# An antibody Fv against a Nocardioides WXG100 protein

The starting design was an antibody Fv lying across the helices of a WXG100 family type VII secretion target from an unclassified Nocardioides.

Target sequence: MNIRIDPARITSGADAIASRAADMAVRRLAIERSVDSLLTGWRGDAAAAFEAQWQEWRADADRVIDGLAASTDALRCARDDLSSGDVSVGETQDRIRGRLG

Starting design: VH: QVQLVQSGAEVKKPGSSVKVSCKASGGSLDILAVSWVRQAPGQGLEWMGGIYPAVGETNYAQKFQGRVTITADESTSTAYMELSSLRSEDTAVYYCARAISMRFYLAFWGQGTLVTVSS VL: DIVMTQSPDSLAVSLGERATINCKSSQSLLYGSKKDNLLAWYQQKPGQPPKLLIYWASTRASGVPDRFSGSGSGTDFTLTISSLQAEDVAVYYCQQGDPNRATFGQGTKVEIK

The predicted pose of the binder on its target:
């Protein structure tokens, strides 16, 4: 039995990933505002160490969000290709894999 | 491929407003920032501002603060830029661009919209 | 505001030769404890929108030929085209990716000598 990829299921999956990524972006932006407020006027070695750890954590969080956004883009592009009726499942999976790698 | 399609060219009189649309296909405008960048004839690129659609949070270049409004409609995957109190020096090609990152690395660009401001 | 300054303003290079474009920022672009650099490079051909070439100072965007490379850190950055092709004739822009705003360099026009 061949697996048939339904565009509606791809849309549902892409929307679920996008919703998670959007929630992460909202939280990341809100945390940044709170950290900026905390660091206002706070000085010394402890503040510098905290800021360094925060900057690293922010960069890592951004990379995760970036990856989820790329996955959403790939799925939505693949859905659009399948709607044309000309793209095999193998070719679609290769394009999605290429975008995620 | 993510594609951004902008509304057509406009001719405007000084003192009026213009609103340019930017619709995404093959991707989304719901996560990463959408920016607006303009380019006057023979000139370089000038960032105007951007929006994080999930929050509605906007950032504007100081030069345009008070004249530019950037919005997004996630249900239609469309972003908008409105520039008011137009002057002749606002004649430019206006681009929308979607970031590839939470940083403003603009990977997906619209075709550009020429706005001509003349009396 | 971070000022981005490119040099030279224009550059003529023979086909197959190396082209080098410099970009200097008025402030350090180092980001985080891993010292990532918030810098991107764009190519713009006449009548076309810009195309992202490099981000994070040295990461090639998808579909960008490996003859394009970015290097540098802090305030001094370089875009190198190792073997100039006819299709590389364009204006090149550097851009800093500050989380709250972006700033472009003035551009460098690359031509065939």
């Amino acid at each position: 039995m061949n697996i048939r990829i339904d565009p509606a299921r791809i849309t549902s999956g892409a929307d679920a990933i996008a919703s998670r990524a959007a929630d992460m972006a909202v939280r990341r932006l809100a945390i940044e505002r709170s950290v900026d407020s905390l660091l206002t006027g706070w000085r010394g070695d402890a503040a510098a160490a905290f800021e360094a750890q925060w900057q690293e954590w922010r960069a890592d969080a951004d990379r995760v969000i970036d990856g989820l956004a790329a996955s959403t883009d790939a799925l939505r592009c693949a859905r659009d290709d399948l709607s044309s009726g000309d793209v095999s499942v193998g070719e679609t999976q290769d394009r999605i894999r290429g975008r995620l790698g | 491929q993510v594609q951004l399609v902008q509304s057509g060219a406009e001719v405007k009189k000084p003192g009026s407003s213009v609103k340019v649309s930017c619709k995404a296909s093959g991707g989304s405008l719901d996560i990463l920032a959408v920016s607006w960048v303009r380019q006057a004839p023979g000139q370089g690129l000038e960032w105007m501002g951007g929006i994080y659609p999930a929050v509605g949070e906007t950032n504007y270049a100081q030069k345009f603060q008070g004249r530019v409004t950037i919005t997004a409609d996630e249900s239609t995957s469309t972003a908008y830029m409105e520039l008011s109190s137009l002057r002749s020096e606002d004649t430019a090609v206006y681009y929308c661009a979607r970031a590839i990152s939470m940083r403003f690395y603009l990977a997906f660009w619209g075709q550009g919209t020429l706005v001509t401001v003349s009396s | 505001d971070i000022v981005m300054t490119q040099s030279p303003d224009s550059l003529a290079v023979s086909l197959g030769e190396r082209a080098t474009i410099n970009c200097k920022s008025s402030q350090s672009l180092l980001y985080g404890s891993k010292k990532d650099n918030l810098l991107a490079w764009y190519q713009q051909k006449p009548g076309q929108p810009p195309k992202l070439l490099i981000y994070w100072a040295s990461t090639r965007a998808s579909g960008v030929p490996d003859r394009f490379s970015g290097s540098g850190s802090g305030t001094d950055f370089t875009l190198t085209i190792s073997s100039l092709q006819a299709e590389d004739v364009a204006v090149y822009y550097c851009q800093q990716g500050d989380p709250n705003r972006a700033t472009f360099g003035q551009g460098t026009k690359v031509e065939i000598k």

Binder residues carry H: or L: for the heavy or light chain and are numbered sequentially along each chain, without an antibody numbering scheme. Unprefixed residues belong to the target. All structures and outcomes were computed, and none was measured in a lab.

CDR-H3 sat centrally, with H:M102 against A25, R28, L29, D62 and I65, and polar neighbours engaging D62, D66 and D73. CDR-H1 covered a patch of alanines and reached R76 and D80. CDR-H2 met V26, L29 and R33, while CDR-L1 lay along R58, A59 and R63.

## The heavy-chain loops

The first candidate, H:G27K, replaced a CDR-H1 glycine that only grazed D73 and R76. Carrying it, the binder was predicted to attach far less firmly. No reliable pose emerged, so any explanation is tentative: lysine may have crowded the loop or been repelled by R76.

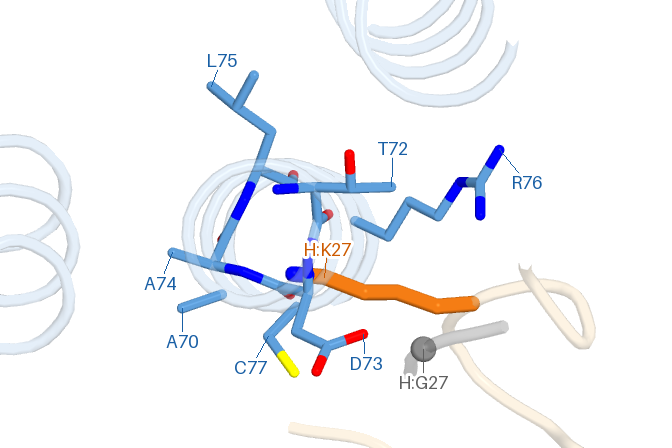
H:G27K laid onto the earlier pose near D73 and R76, with the old side chain gray, the new one orange and target residues blue. Here and below, any dashes link polar atoms that lie close in one sampled model; the discussion ignores those that don't recur across predictions.

H:V55A shortened a CDR-H2 valine that rested on V26. In the model, this variant seemed to bind more strongly, and it became the running best. The alanine only brushed V26 and L29. With no substantial contact gained, the smaller side chain may simply have let the loop settle more comfortably.

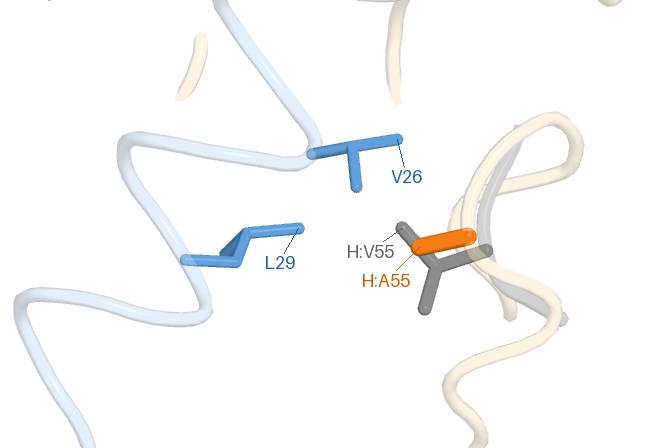
H:V55A with target V26 and L29.

H:S101A removed the CDR-H3 hydroxyl that hydrogen-bonded to D66. For the modelled complex, this was an affinity-reducing change. Alanine lay against I65 and D66, and the binder shifted, gaining light-chain contacts but pulling H:I31 off A18, A21 and A69. The serine's bond probably helped hold the Fv in register.

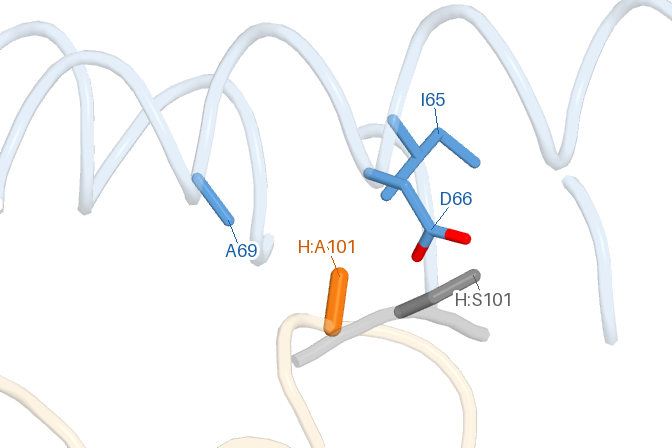
H:S101A with I65, D66 and A69, the old binder laid onto the new pose.

H:I31T put a smaller, polar residue in place of the isoleucine covering A18, A21 and A69. Predicted affinity was far lower than for the running best. Threonine reached A21 and A22 but left A18 and A69. A surface of alanine methyl groups offers a hydroxyl little, and probably needed the larger hydrocarbon side chain.

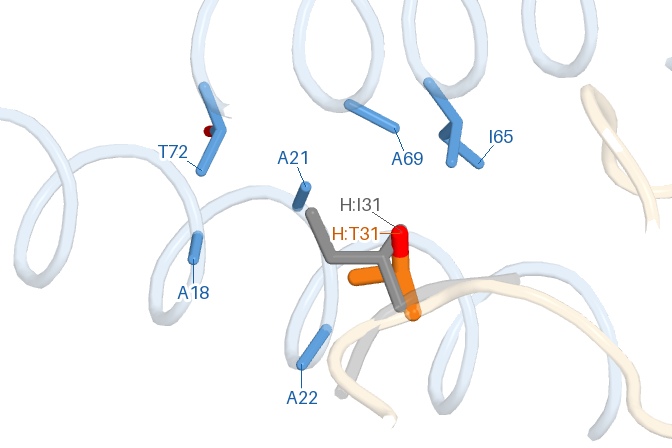
H:I31T among A18, A21, A22 and A69.

H:S28F+H:I31L+H:S101Q+H:R103I changed the serines bonded to R76 and D66, the isoleucine on the alanine patch and the arginine paired with D62. With these mutations, the binder was expected to attach less firmly. The pose moved, and neither H:F28 nor H:L31 held a steady contact. H:Q101 lay on A25 and I65, while H:I103 touched D62 and bonded to D66 through its backbone. These contacts apparently did not repay the losses, though no one mutation could be blamed.

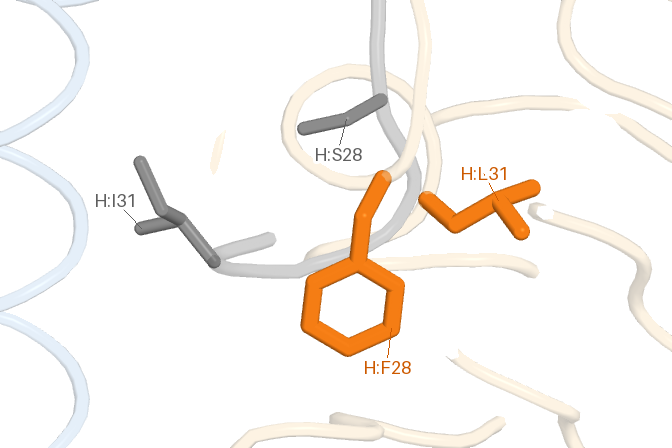
H:I31L and H:S28F, the old binder laid onto the new pose, with no target residue close enough to draw.

## The E32 and R33 edge

H:D30S+H:E57Q+H:Y105F+L:N100Y altered two acids, paired with R76 and R33 respectively, a tyrosine with no steady contact and a CDR-L3 asparagine that skimmed E32. This variant appeared in the prediction to bind more strongly, and all four mutations entered the running best.

L:Y100 lay against E32 and hydrogen-bonded to it and to target D36. H:Q57 bonded to R33 and rested on L29, H:S30 grazed A22, and H:F105 stayed off the target. Tyrosine's reach toward the acids was a plausible benefit, but no mutation was tested separately.

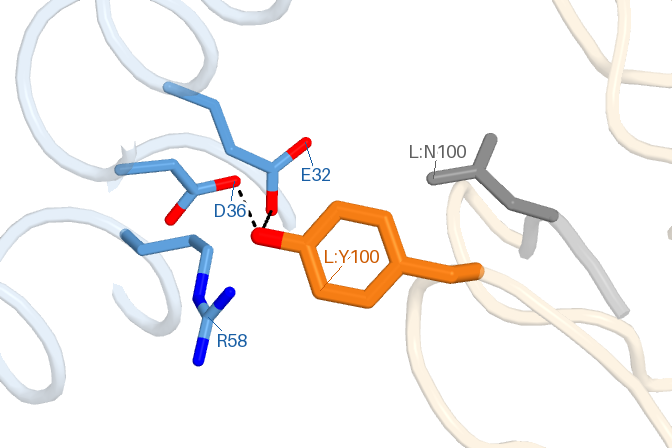
L:N100Y with target E32, D36 and R58.

## The base of CDR-H3

H:R98Y replaced the arginine that formed a salt bridge with D73. The change was computed to reduce affinity. Tyrosine found no steady partner, and H:I31 came off A18, A21 and A22, although nearby residues picked up T72 and I65. The charge pair likely anchored this end of the interface.

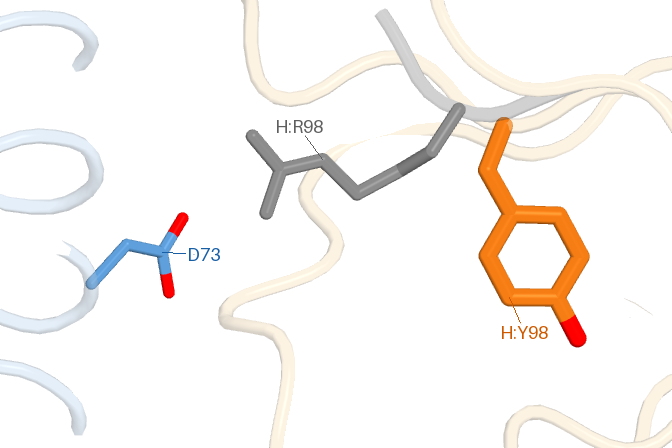
H:R98Y with target D73.

H:I100P changed an isoleucine in only glancing contact with D66. Against the running best, modelled affinity was far lower. Proline made no steady contact and the binder shifted, losing the H:R98 bridge to D73 and CDR-H1 contacts with A18 and A69. The isoleucine may have supported a loop shape that proline could not keep.

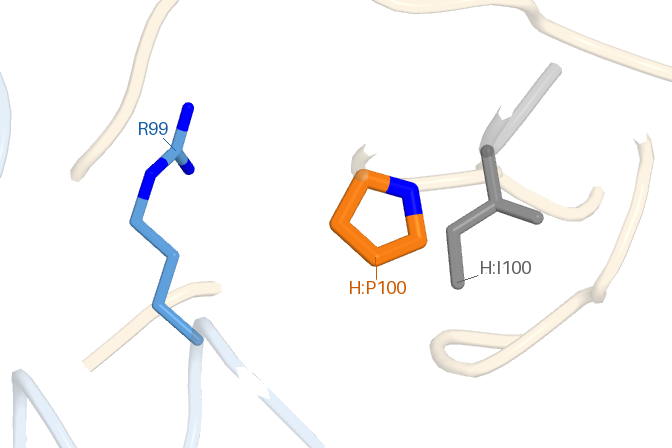
H:I100P with target R99.

## CDR-L1 and the central loop

L:K34Q neutralised a lysine paired with D60. Carrying it, the binder was predicted to attach about as firmly, and the running best kept lysine. Glutamine only brushed E56 and R63. The bridge apparently added little overall, perhaps because the positive R63 was also close.

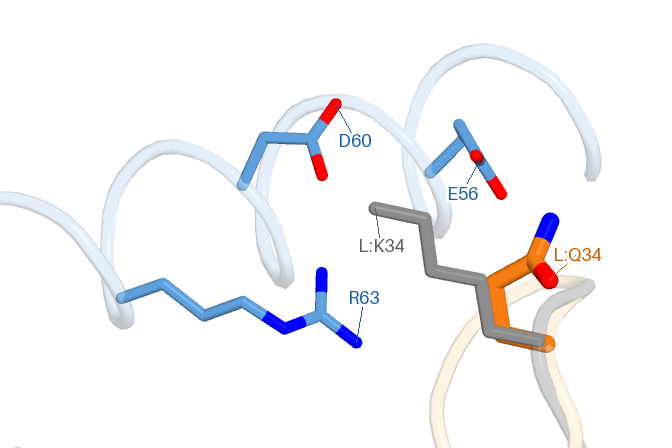
L:K34Q with E56, D60 and R63.

H:A54Y+H:R103D+L:S33H+L:D36E changed an alanine grazing A22 and V26, the arginine paired with D62, a serine bonded to E56 and an aspartate paired with R63. The modelled variant seemed to bind far less strongly than the running best. H:Y54 rested on A22 and L:H33 bonded to D60, but L:E36 scarcely reached R63 and H:S101 lost its bond to D66. H:D103 put negative charge beside D62 and D66, a likely penalty, though it was not isolated.

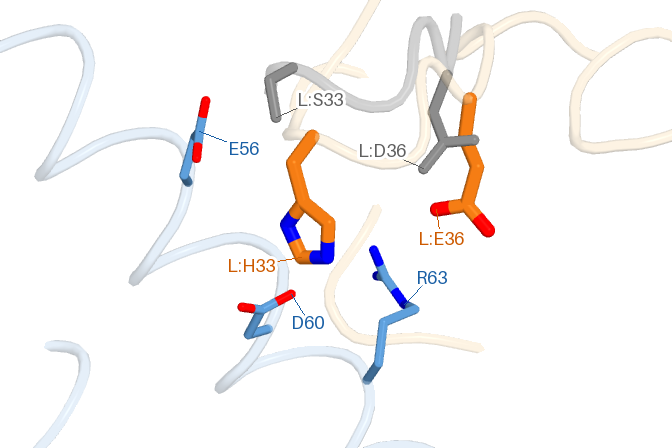
L:S33H and L:D36E with E56, D60 and R63.

H:F104L trimmed a CDR-H3 phenylalanine that had no steady target contact. In the computed complex it enhanced affinity, and it joined the running best. Leucine also stayed off the target, while L:P99 left R58 and L:Y100 lost its bond to target D36. The contacts did not explain the gain, which may have come from packing within the Fv.

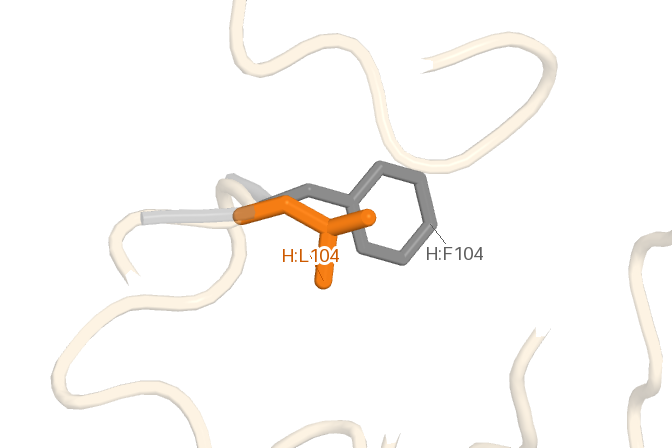
H:F104L, with no target residue close enough to draw.

H:S101G stripped the side chain from the serine bonded to D66. Predicted affinity was lower than for the running best. Glycine hardly met D66, and L:Y31 lost a hydrogen bond to R28. Together with the alanine result, this suggested that the hydroxyl mattered, beyond the residue merely being small.

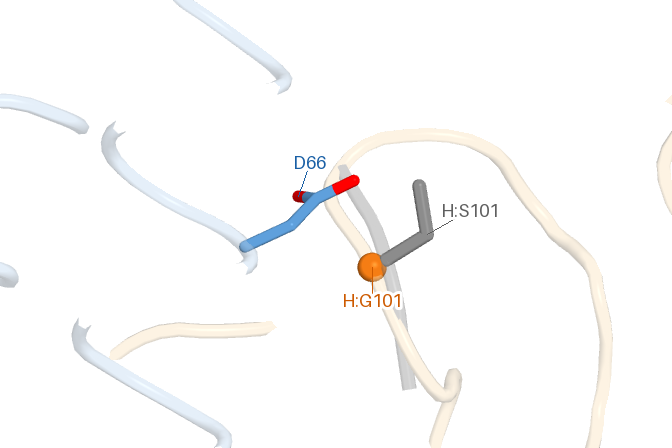
H:S101G with target D66.

## Charged contacts across both chains

H:G27D+H:F108G+L:S33R+L:K34R changed the glycine near D73 and R76, a phenylalanine skimming D73, and the residues bonded to E56 and D60. So mutated, the binder was expected to attach less firmly. H:D27 formed salt bridges with R76 and R79 but sat near the like-charged D80, and H:G108 made no steady contact. L:R33 paired with E56 and L:R34 with D60, while L:Y31 lost R28 and R58. The added salt bridges may not have offset the disturbed tyrosine or the missing phenylalanine ring.

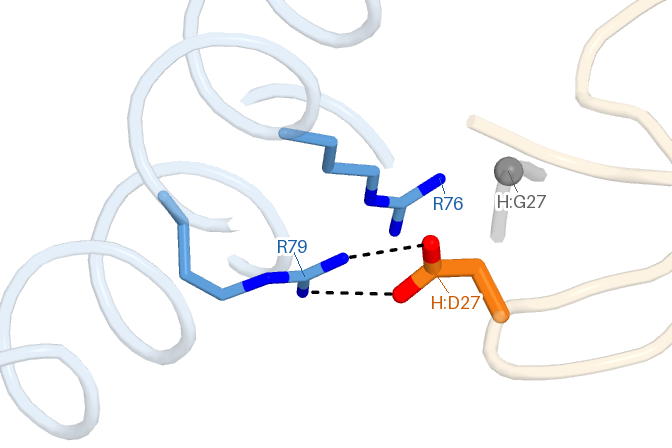
H:G27D with R76 and R79, the old binder laid onto the new pose.

H:A55G+H:R98G+H:R103G+L:K34R altered the alanine, by then resting on V26, and the basic residues paired with D73, D62 and D60. Binding appeared far weaker in the model than for the running best. All three bridges disappeared, H:G55 only grazed V26, and L:R34 lay against the like-charged R63. The pose shifted, taking H:I31 off much of its patch. Lost charge pairs and looser loops probably both contributed.

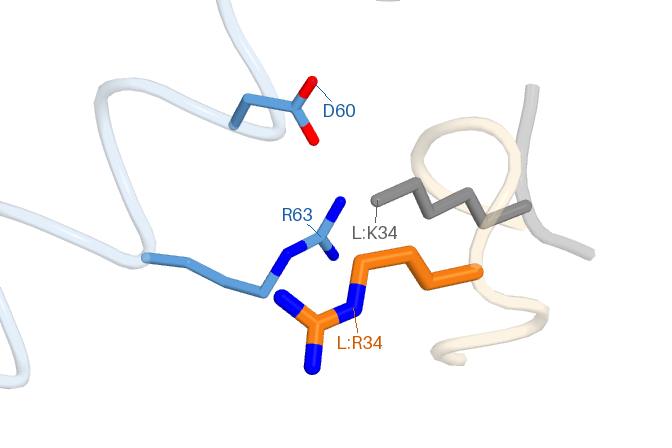
L:K34R with D60 and R63.

## Loop glycines and the CDR-L1 tyrosine

H:I100G removed the isoleucine side chain that skimmed D66. This was predicted to reduce affinity greatly. Glycine made no steady contact, and the hydrogen bonds from H:S101 to D66 and L:Y31 to R28 were lost. Since both rigid proline and flexible glycine fared badly, the isoleucine probably braced CDR-H3.

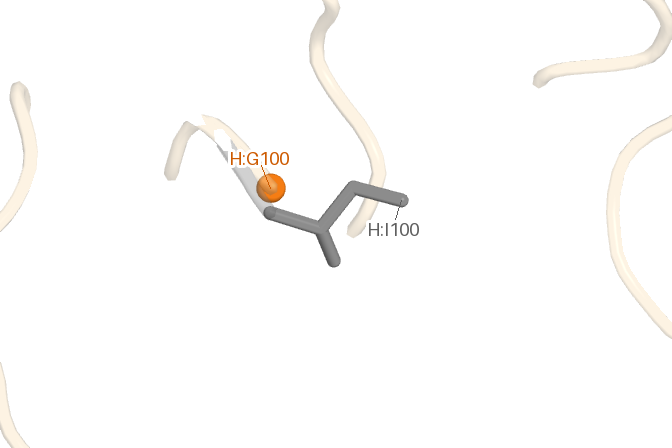
H:I100G, with no target residue close enough to draw.

H:G26S+H:L32G+H:F108M+L:Y31R changed a glycine near D73, R76 and D80, the leucine on A69 and the phenylalanine near D73. It also replaced the tyrosine that bonded to R28 and D62 and lay on R58 and A59. Computed affinity was far lower than for the running best. The model found no dependable pose, leaving the cause uncertain. Uncovering A69 and placing arginine near R28 and R58 were both plausible costs.

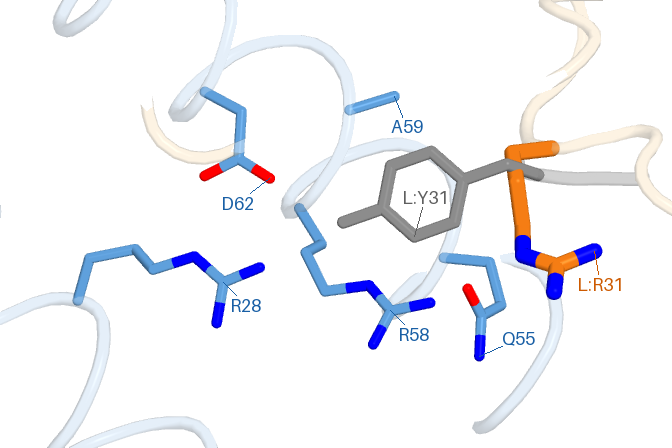
L:Y31R with R28, R58, A59 and D62.

L:Y31I changed that same tyrosine alone, with its contacts to R28, R58, A59 and D62. With isoleucine there, the binder was predicted to attach less firmly. The new side chain only brushed Q55 and R58. It probably lacked both the ring's reach and a hydroxyl for the charged neighbours.

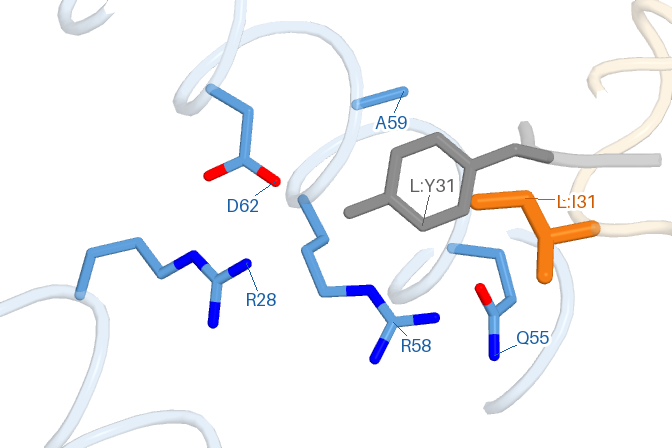
L:Y31I with R28, Q55, R58, A59 and D62.

H:G26L enlarged the glycine that grazed D73, R76 and D80. The variant seemed, in the model, to bind about as strongly as the running best and was not kept. Leucine rested on D80, suggesting that this edge had room but little to offer a hydrocarbon.

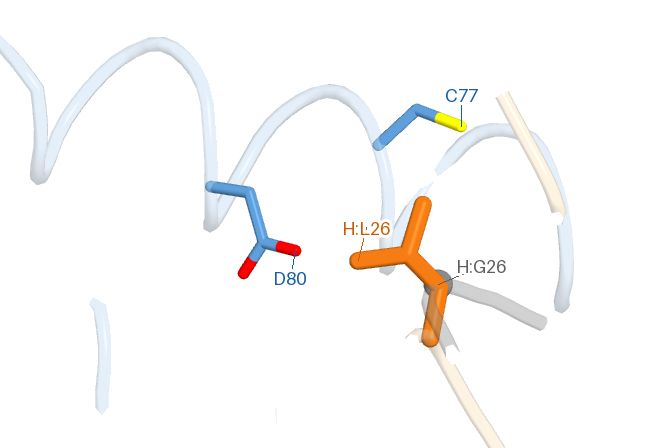
H:G26L with C77 and D80.

## What the target wants from a binder

The best design overall carried H:D30S+H:V55A+H:E57Q+H:F104L+H:Y105F+L:N100Y. It was predicted to bind far more strongly than the starting design, with a confidently modelled interface.

Final design: VH: QVQLVQSGAEVKKPGSSVKVSCKASGGSLSILAVSWVRQAPGQGLEWMGGIYPAAGQTNYAQKFQGRVTITADESTSTAYMELSSLRSEDTAVYYCARAISMRLFLAFWGQGTLVTVSS VL: DIVMTQSPDSLAVSLGERATINCKSSQSLLYGSKKDNLLAWYQQKPGQPPKLLIYWASTRASGVPDRFSGSGSGTDFTLTISSLQAEDVAVYYCQQGDPYRATFGQGTKVEIK

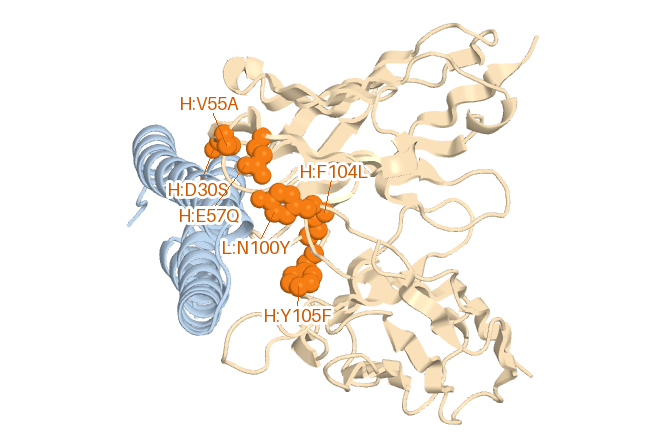
The final complex, with the target pale blue, the binder pale orange and side chains that differ from the start as orange spheres.

The predictions favored hydrophobic cover on the alanine patch, from H:I31 and H:L32, and a small alanine at H:55 beside V26. H:M102, never varied, filled the centre between A25, L29 and I65. The target's acids were best served by arginine at H:98 for D73, serine at H:101 for D66 and, on evidence from combined mutations only, arginine at H:103 for D62. Tyrosine suited L:31, between R28 and D62. L:Y100 at E32 and H:Q57 at R33 were favored as part of a group.

Residues with little target contact also mattered: the predictions preferred isoleucine at H:100 and leucine at H:104, whereas H:26 and L:34 each tolerated a substitution. They argued against charge in place of H:G27, a small polar residue at H:31, proline or glycine at H:100, and adding peripheral salt bridges at the expense of established contacts.